Mutations at the interface of a nanobody with a Thermoplasma PepSY domain-containing protein

The nanobody covers a patch of β-strands and adjoining loops on its target, a PepSY domain-containing protein from Thermoplasma. The patch mixes hydrophobic side chains with polar and charged ones. All structures and effects on binding described here are computed predictions, and none has been measured.

Target sequence: MERDEAISKITDDLKKRYSDLKFIGADSLKHDDTLKEYSIIVKYKVRNEDRATVYYFDESGKILRHFNL

Starting nanobody: QVQLVESGGGSVQAGGSLRLSCAASGNTSRIGTMGWFRQGPGKEREGVASILRTHGYPYYTDSVKGRFTISQDNAKNTIYLQMNSLKPEDTAMYFCAGSLPGLFGGLRVAYYNYWGRGTQVTVSS

Computed backbone of the complex, before any changes:
């Protein structure tokens, strides 16, 4: 999975929940060899409030779970 | 399985500093978030600081922001808590904790599966 692919999937997922989403940025895409998962932190604004969320993906690029930071 | 061992506790005067360490051993790939919790006399255990190990993302309770710093050395499977400008209300038993992998434990006790025995911090006036 590539970083830009992950950001695109996350942006689509966030837009399902927030109509006023403004994407700010993301950290590096990490891979965990034990879990066989990718993870990335994204930063964005909703209603002018800064937010950060960590997303997890399986190796096929499917979103597994996410947590607000 | 997973063992957490705290060190660095002690007694200091108000305004002083201490640095806590927590070394993880065993199957440490099974730890997602590591953190520090504390319990004062007659109080419930509360979250102090945590770090999402894969990303190095720290999180702090409001009362310690600007005074405490959590950090990690993943090569040693160790986290640290640098405690500056200590106050008598920081007096507590400090516990190291670890959550399951692929989770963000935050400061919620219920999300942590592995616990150390604690190290005492006493801050006198």

Residues are numbered sequentially along each chain, without an antibody numbering scheme. In the starting design, CDR2 residues Leu52, His55 and Tyr57 meet a region around target Ile41 and Val54, while CDR3 residues Pro101 to Phe104 reach target Leu35, Arg65, Phe67 and Leu69. Each mutant is made from, and compared with, the best design so far, called the parent.

For binding to the target, Gly102 to Asp in CDR3 is predicted to be very harmful. The parent's glycine forms a backbone hydrogen bond to target Arg65, whereas the mutant cannot be placed on the target with confidence. Although a carboxylate could in principle pair with arginine, this position may lack room for a side chain or need a backbone shape that favors glycine.

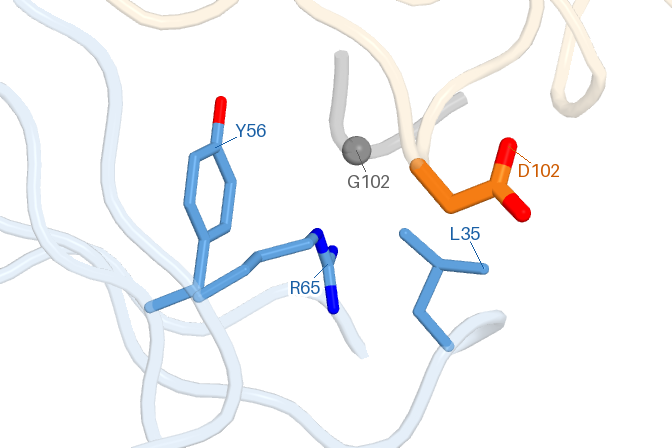
Gly102 to Asp laid onto the parent's pose near target Leu35, Tyr56 and Arg65, with the old side chain gray, the new one orange and target residues blue. These views use one predicted model apiece and draw its polar contacts as dashes; the discussion ignores those that don't recur across predictions.

For the Pro101 to Asn mutant, the modelled interface binds worse. Proline rests against target Leu35, but asparagine only grazes Leu35, Arg65 and Phe67, and the neighboring Gly102 loses its hydrogen bond to Arg65. A short polar side chain seems to give up nonpolar contact without finding a partner of its own.

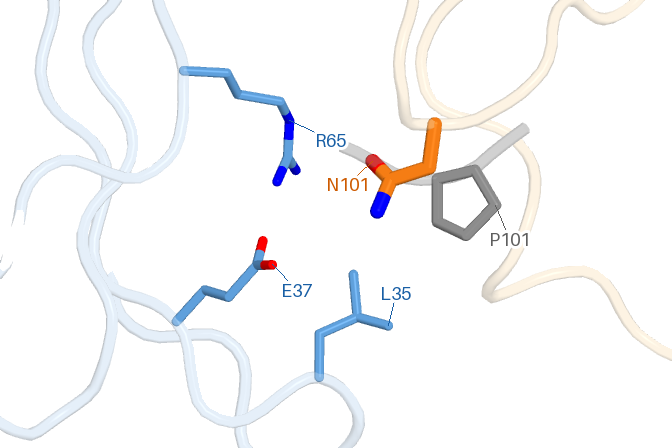
Pro101 to Asn, with target Leu35, Glu37 and Arg65.

The model suggests that Leu103 to Val leaves affinity about where it was. Both CDR3 side chains lie against target Phe67, so the smaller hydrophobic group appears sufficient. With no clear gain, the parent keeps leucine.

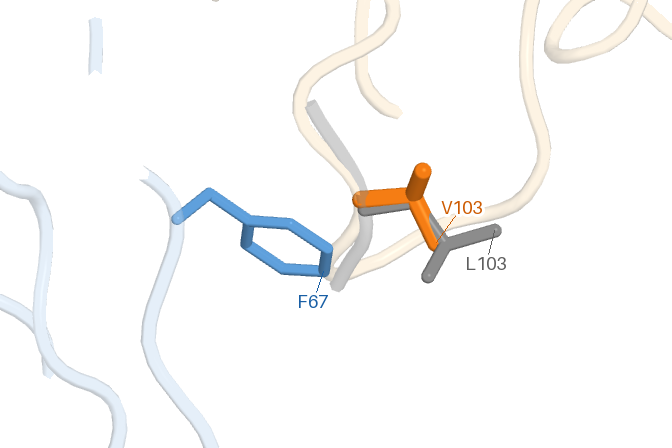
Leu103 to Val, with target Phe67.

The mutant combining His55 to Tyr with Gly102 to Trp is classed as strongly affinity-reducing in the prediction. In the parent, His55 hydrogen-bonds to target Asp27 and Ser39 and also contacts Lys30, Ile40 and Ile41, while Gly102 bonds to Arg65. The mutant has no reliable binding position. Either larger ring could crowd its site, and their effects cannot be separated.

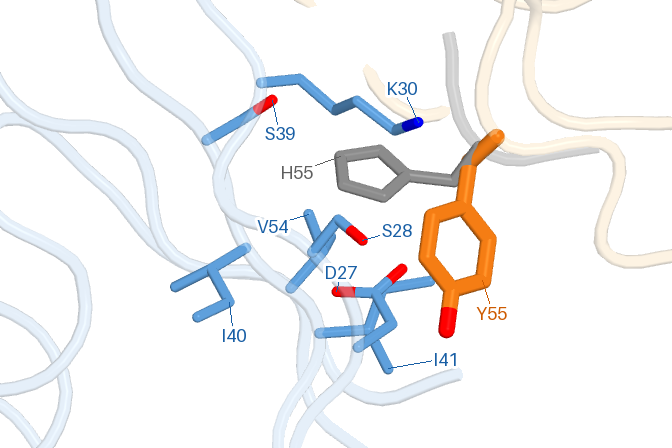
His55 to Tyr laid onto the parent's pose, with target residues including Asp27, Lys30, Ser39 and Ile41.

His55 to Phe, on its own, is expected to be harmful to binding. Phenylalanine touches the same five target residues as histidine, and binder Thr54 gains contact with Lys30, but the hydrogen bonds to Asp27 and Ser39 disappear. Filling this site with a ring is apparently not enough without histidine's polar nitrogens.

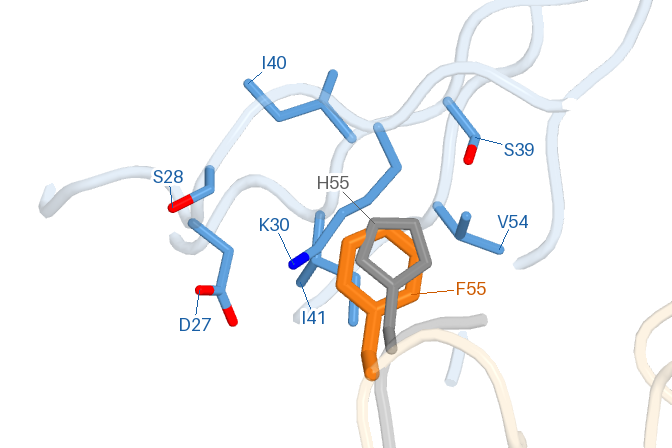
His55 to Phe, with target residues including Asp27, Lys30, Ser39 and Ile41.

With His55 to Tyr and Phe104 to Tyr together, the interface is predicted to bind far worse. The parent has the His55 hydrogen bonds and sets Phe104 against target Phe67 and Leu69; the mutant's placement is too uncertain to assign contacts. Tyr55 is common to two poorly performing mutants, which makes it suspect, although neither isolates it.

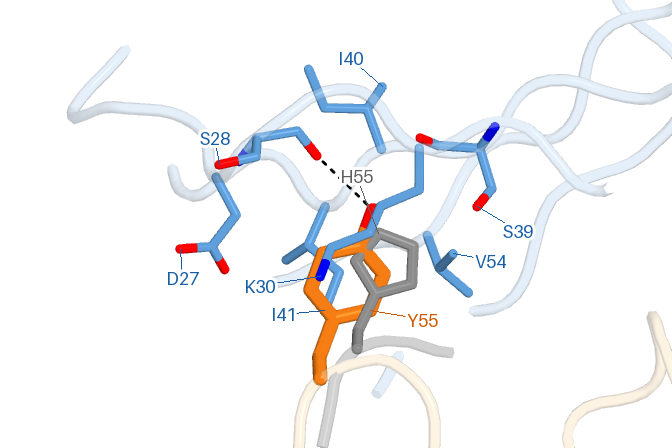
His55 to Tyr, with target residues including Ser39, Ile40, Ile41 and Val54.

According to the model, Tyr57 to Arg leaves affinity much lower than before. This CDR2 tyrosine spans target Ile41 and Leu69, and with arginine no dependable complex emerges. A flexible, charged side chain is probably a poor substitute for a broad ring over two aliphatic residues.

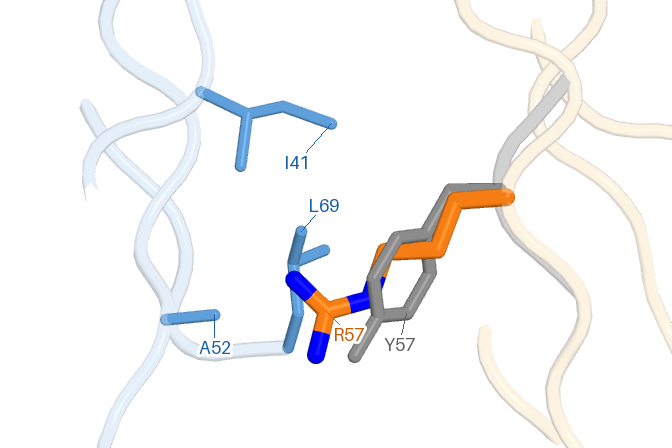
Tyr57 to Arg laid onto the parent's pose, with target Ile41, Ala52 and Leu69.

Ser29 to Gln with Phe104 to Tyr is computed to be affinity-enhancing. In CDR1, Gln29 only brushes target Thr34, as serine did, and in CDR3, Tyr104 keeps the contacts with Phe67 and Leu69. These unchanged contacts do not explain the gain, and neither mutation can take the credit alone. Tyr104 is evidently tolerated here, adding to the suspicion about Tyr55. Both mutations pass into the new parent.

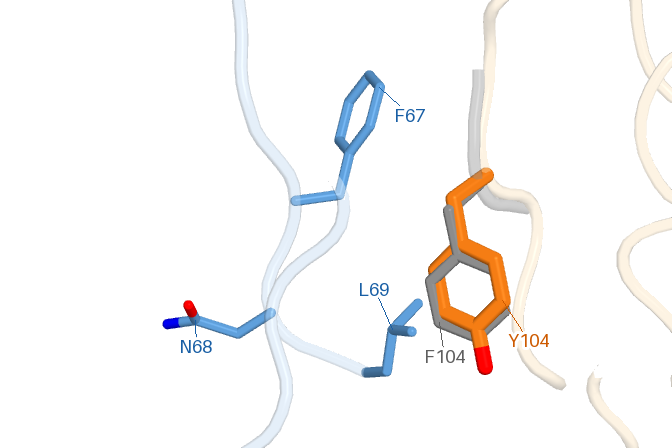
Phe104 to Tyr, with target Phe67, Asn68 and Leu69.

For predicted binding, Tyr57 to Asp is severely detrimental. In place of the parent's ring contacts with target Ile41 and Leu69, there is no trustworthy arrangement of the two proteins. Both charges have now fared badly at this position, consistent with a need for nonpolar surface.

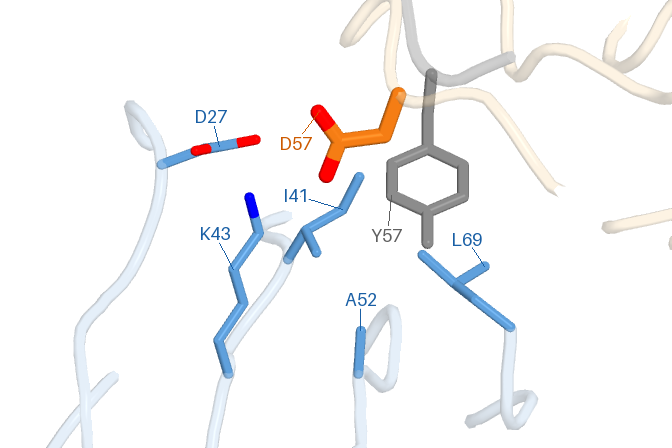
Tyr57 to Asp, with target residues including Ile41, Lys43 and Leu69.

For the mutant carrying Tyr57 to Leu and Tyr104 to Pro, the computed interface binds much worse. The parent's two tyrosines both touch target Leu69, with Tyr57 also on Ile41 and Tyr104 on Phe67. Without them, the model finds no convincing placement. Loss of either ring could be responsible, as could proline's restriction of the CDR3 backbone.

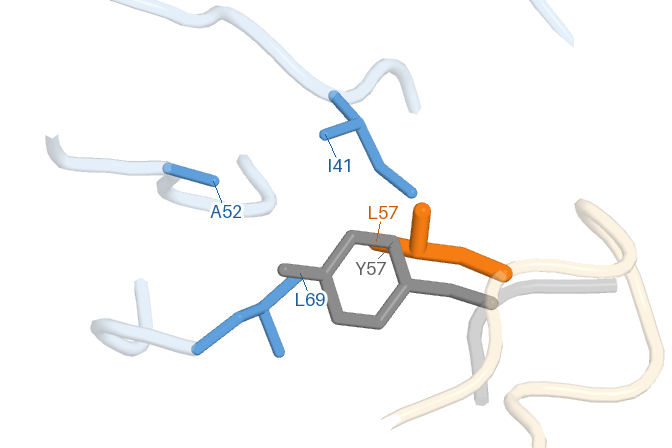
Tyr57 to Leu, with target Ile41, Ala52 and Leu69.

The model indicates that Thr54 to Leu in CDR2 leaves affinity higher than before. Threonine makes only marginal contact with target Lys30 and Ser39, whereas leucine settles against Lys30, plausibly along the hydrocarbon part of its side chain. Binder Gln29 also closes onto Thr34. His55 loses its hydrogen bond to Asp27, so that bond appears dispensable. Leu54 is carried forward.

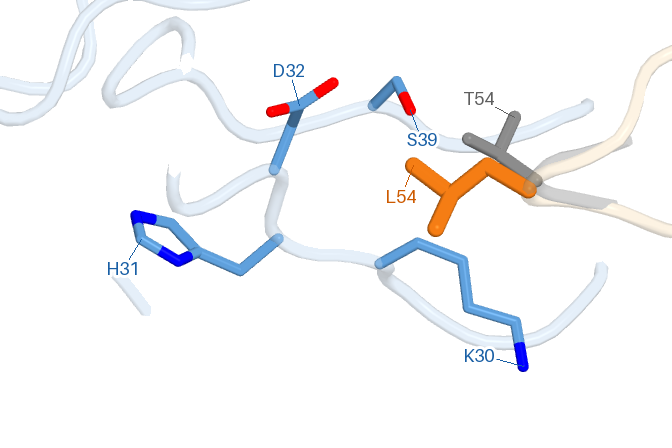
Thr54 to Leu, with target Lys30, His31, Asp32 and Ser39.

Binder Leu54 to Val falls in the strongly affinity-reducing class of predictions. Valine still contacts target Lys30, though Gln29 loses its hold on Thr34, a small change for so large a drop. Valine is short and β-branched, like the original threonine, so leucine's reach or shape may matter more than hydrophobicity alone.

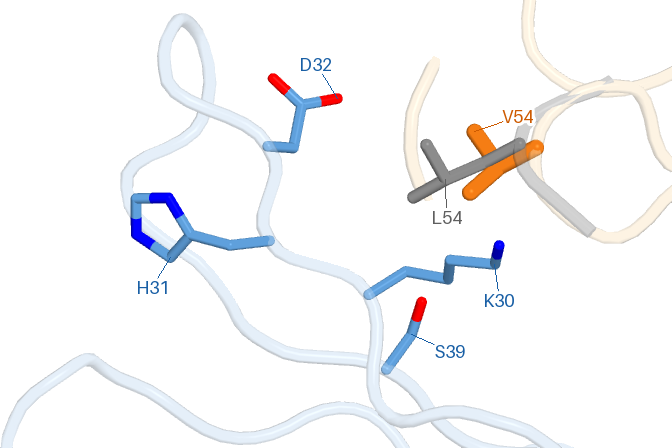
Leu54 to Val, with target Lys30, His31, Asp32 and Ser39.

Tyr57 to Ile is predicted to be unfavorable for binding. Isoleucine retains the contact with target Ile41 but loses Leu69, and the return of the hydrogen bond from His55 to Asp27 does not compensate. Unlike the charged replacements, this hydrophobic one preserves a defined complex, but it seems too small to bridge both residues.

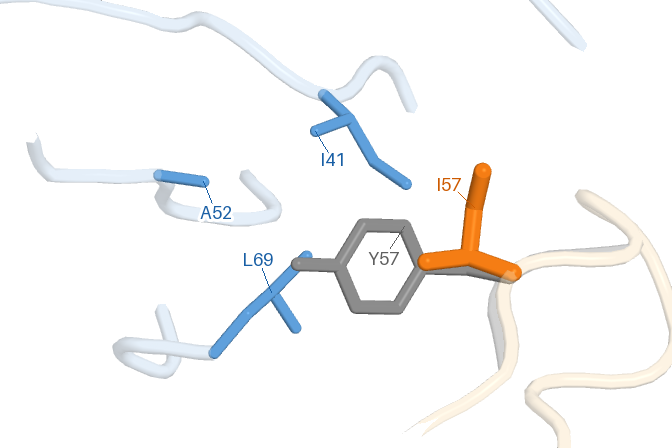
Tyr57 to Ile, with target Ile41, Ala52 and Leu69.

The His55 to Glu mutant has an interface expected to bind far worse. Glutamate keeps the hydrogen bond to target Ser39 and the contact with Ile41, but gives up Lys30 and Ile40 and touches Val54 instead. Nearby, binder Leu52 shifts from target Val54 to Leu69, and Leu54 gains contact with Asp32. Taken with the phenylalanine result, this suggests that the site needs both a compact ring and hydrogen bonding; a charge beside hydrophobic residues may add a further cost.

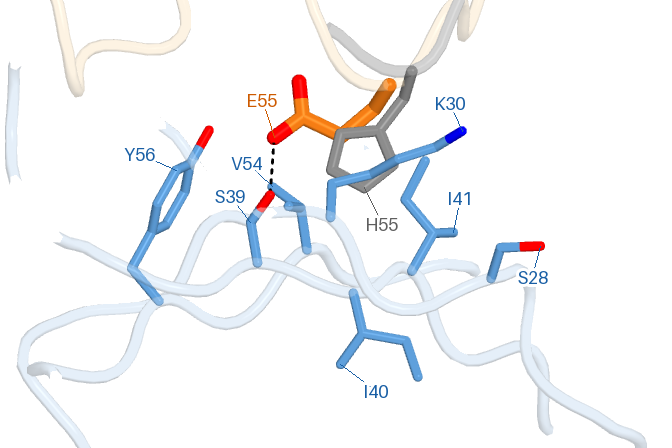
His55 to Glu, with target residues including Lys30, Ser39, Ile41 and Val54.

In the model, Pro101 to Arg raises affinity above that of the parent. Arginine keeps proline's contact with target Leu35, extends to Thr34 and Asp32, and forms a salt bridge with Asp32. Binder Tyr59 gains contact with Leu69, while Gln29 loses Thr34. Unlike asparagine, arginine is apparently long enough to supply nonpolar contact and still reach a charged partner. Arg101 joins the parent.

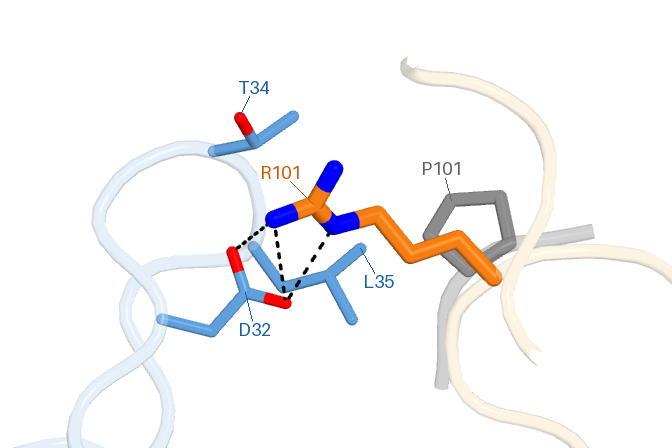
Pro101 to Arg, with target Asp32, Thr34 and Leu35.

The combination of His55 to Phe and Tyr104 to His is classified computationally as sharply affinity-reducing. The parent's His55 bonds to target Ser39 and its Tyr104 covers Phe67 and Leu69, but the mutant's position on the target is unresolved. Phe55 alone was unfavorable in an earlier parent and probably contributes here. A smaller, more polar ring at 104 may add to the loss, but its share is unknown.

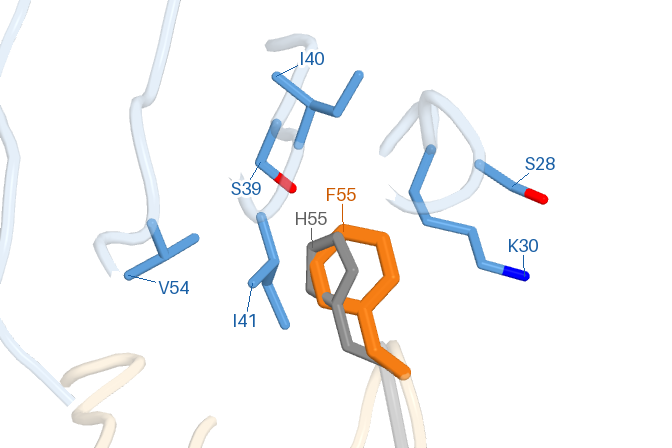
His55 to Phe laid onto the parent's pose, with target residues including Lys30, Ser39, Ile40 and Ile41.

The best design overall carries Ser29 to Gln, Thr54 to Leu, Pro101 to Arg and Phe104 to Tyr. Its interface is modelled with confidence, and its predicted binding is far better than that of the starting nanobody.

Final nanobody: QVQLVESGGGSVQAGGSLRLSCAASGNTQRIGTMGWFRQGPGKEREGVASILRLHGYPYYTDSVKGRFTISQDNAKNTIYLQMNSLKPEDTAMYFCAGSLRGLYGGLRVAYYNYWGRGTQVTVSS

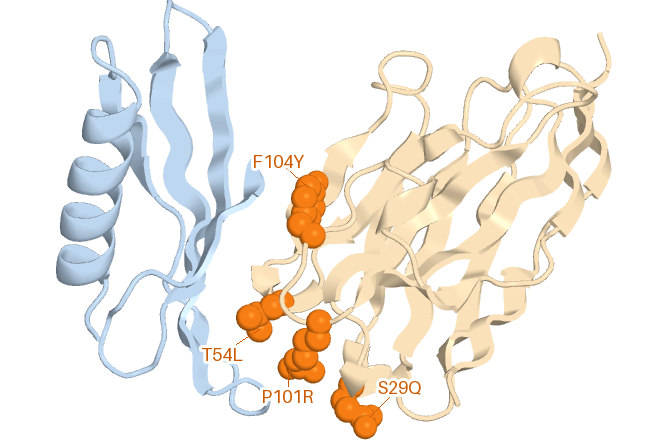
The final complex, with the target pale blue, the binder pale orange and the side chains that differ from the start shown as orange spheres.

Against this target, the predictions favor a binder that covers the hydrophobic surface and places polar groups where they have specific partners. In CDR2, they favor leucine at 54 against target Lys30, histidine at 55 bonding to Ser39 beside Ile40 and Ile41, and tyrosine at 57 bridging Ile41 and Leu69. Leu52 and Tyr59 add contacts with target Val54 and Leu69, respectively, but were not varied. In CDR3, they favor arginine at 101 to span Leu35 and reach Asp32, glycine at 102 with its backbone bond to Arg65, leucine or valine at 103 on Phe67, and an aromatic ring at 104 over Phe67 and Leu69. Tyr104 and Gln29 are supported only as a pair. The predictions argue against short β-branched residues at 54, replacing the histidine at 55, charged or smaller side chains at 57, a short polar residue at 101, and adding a side chain at 102.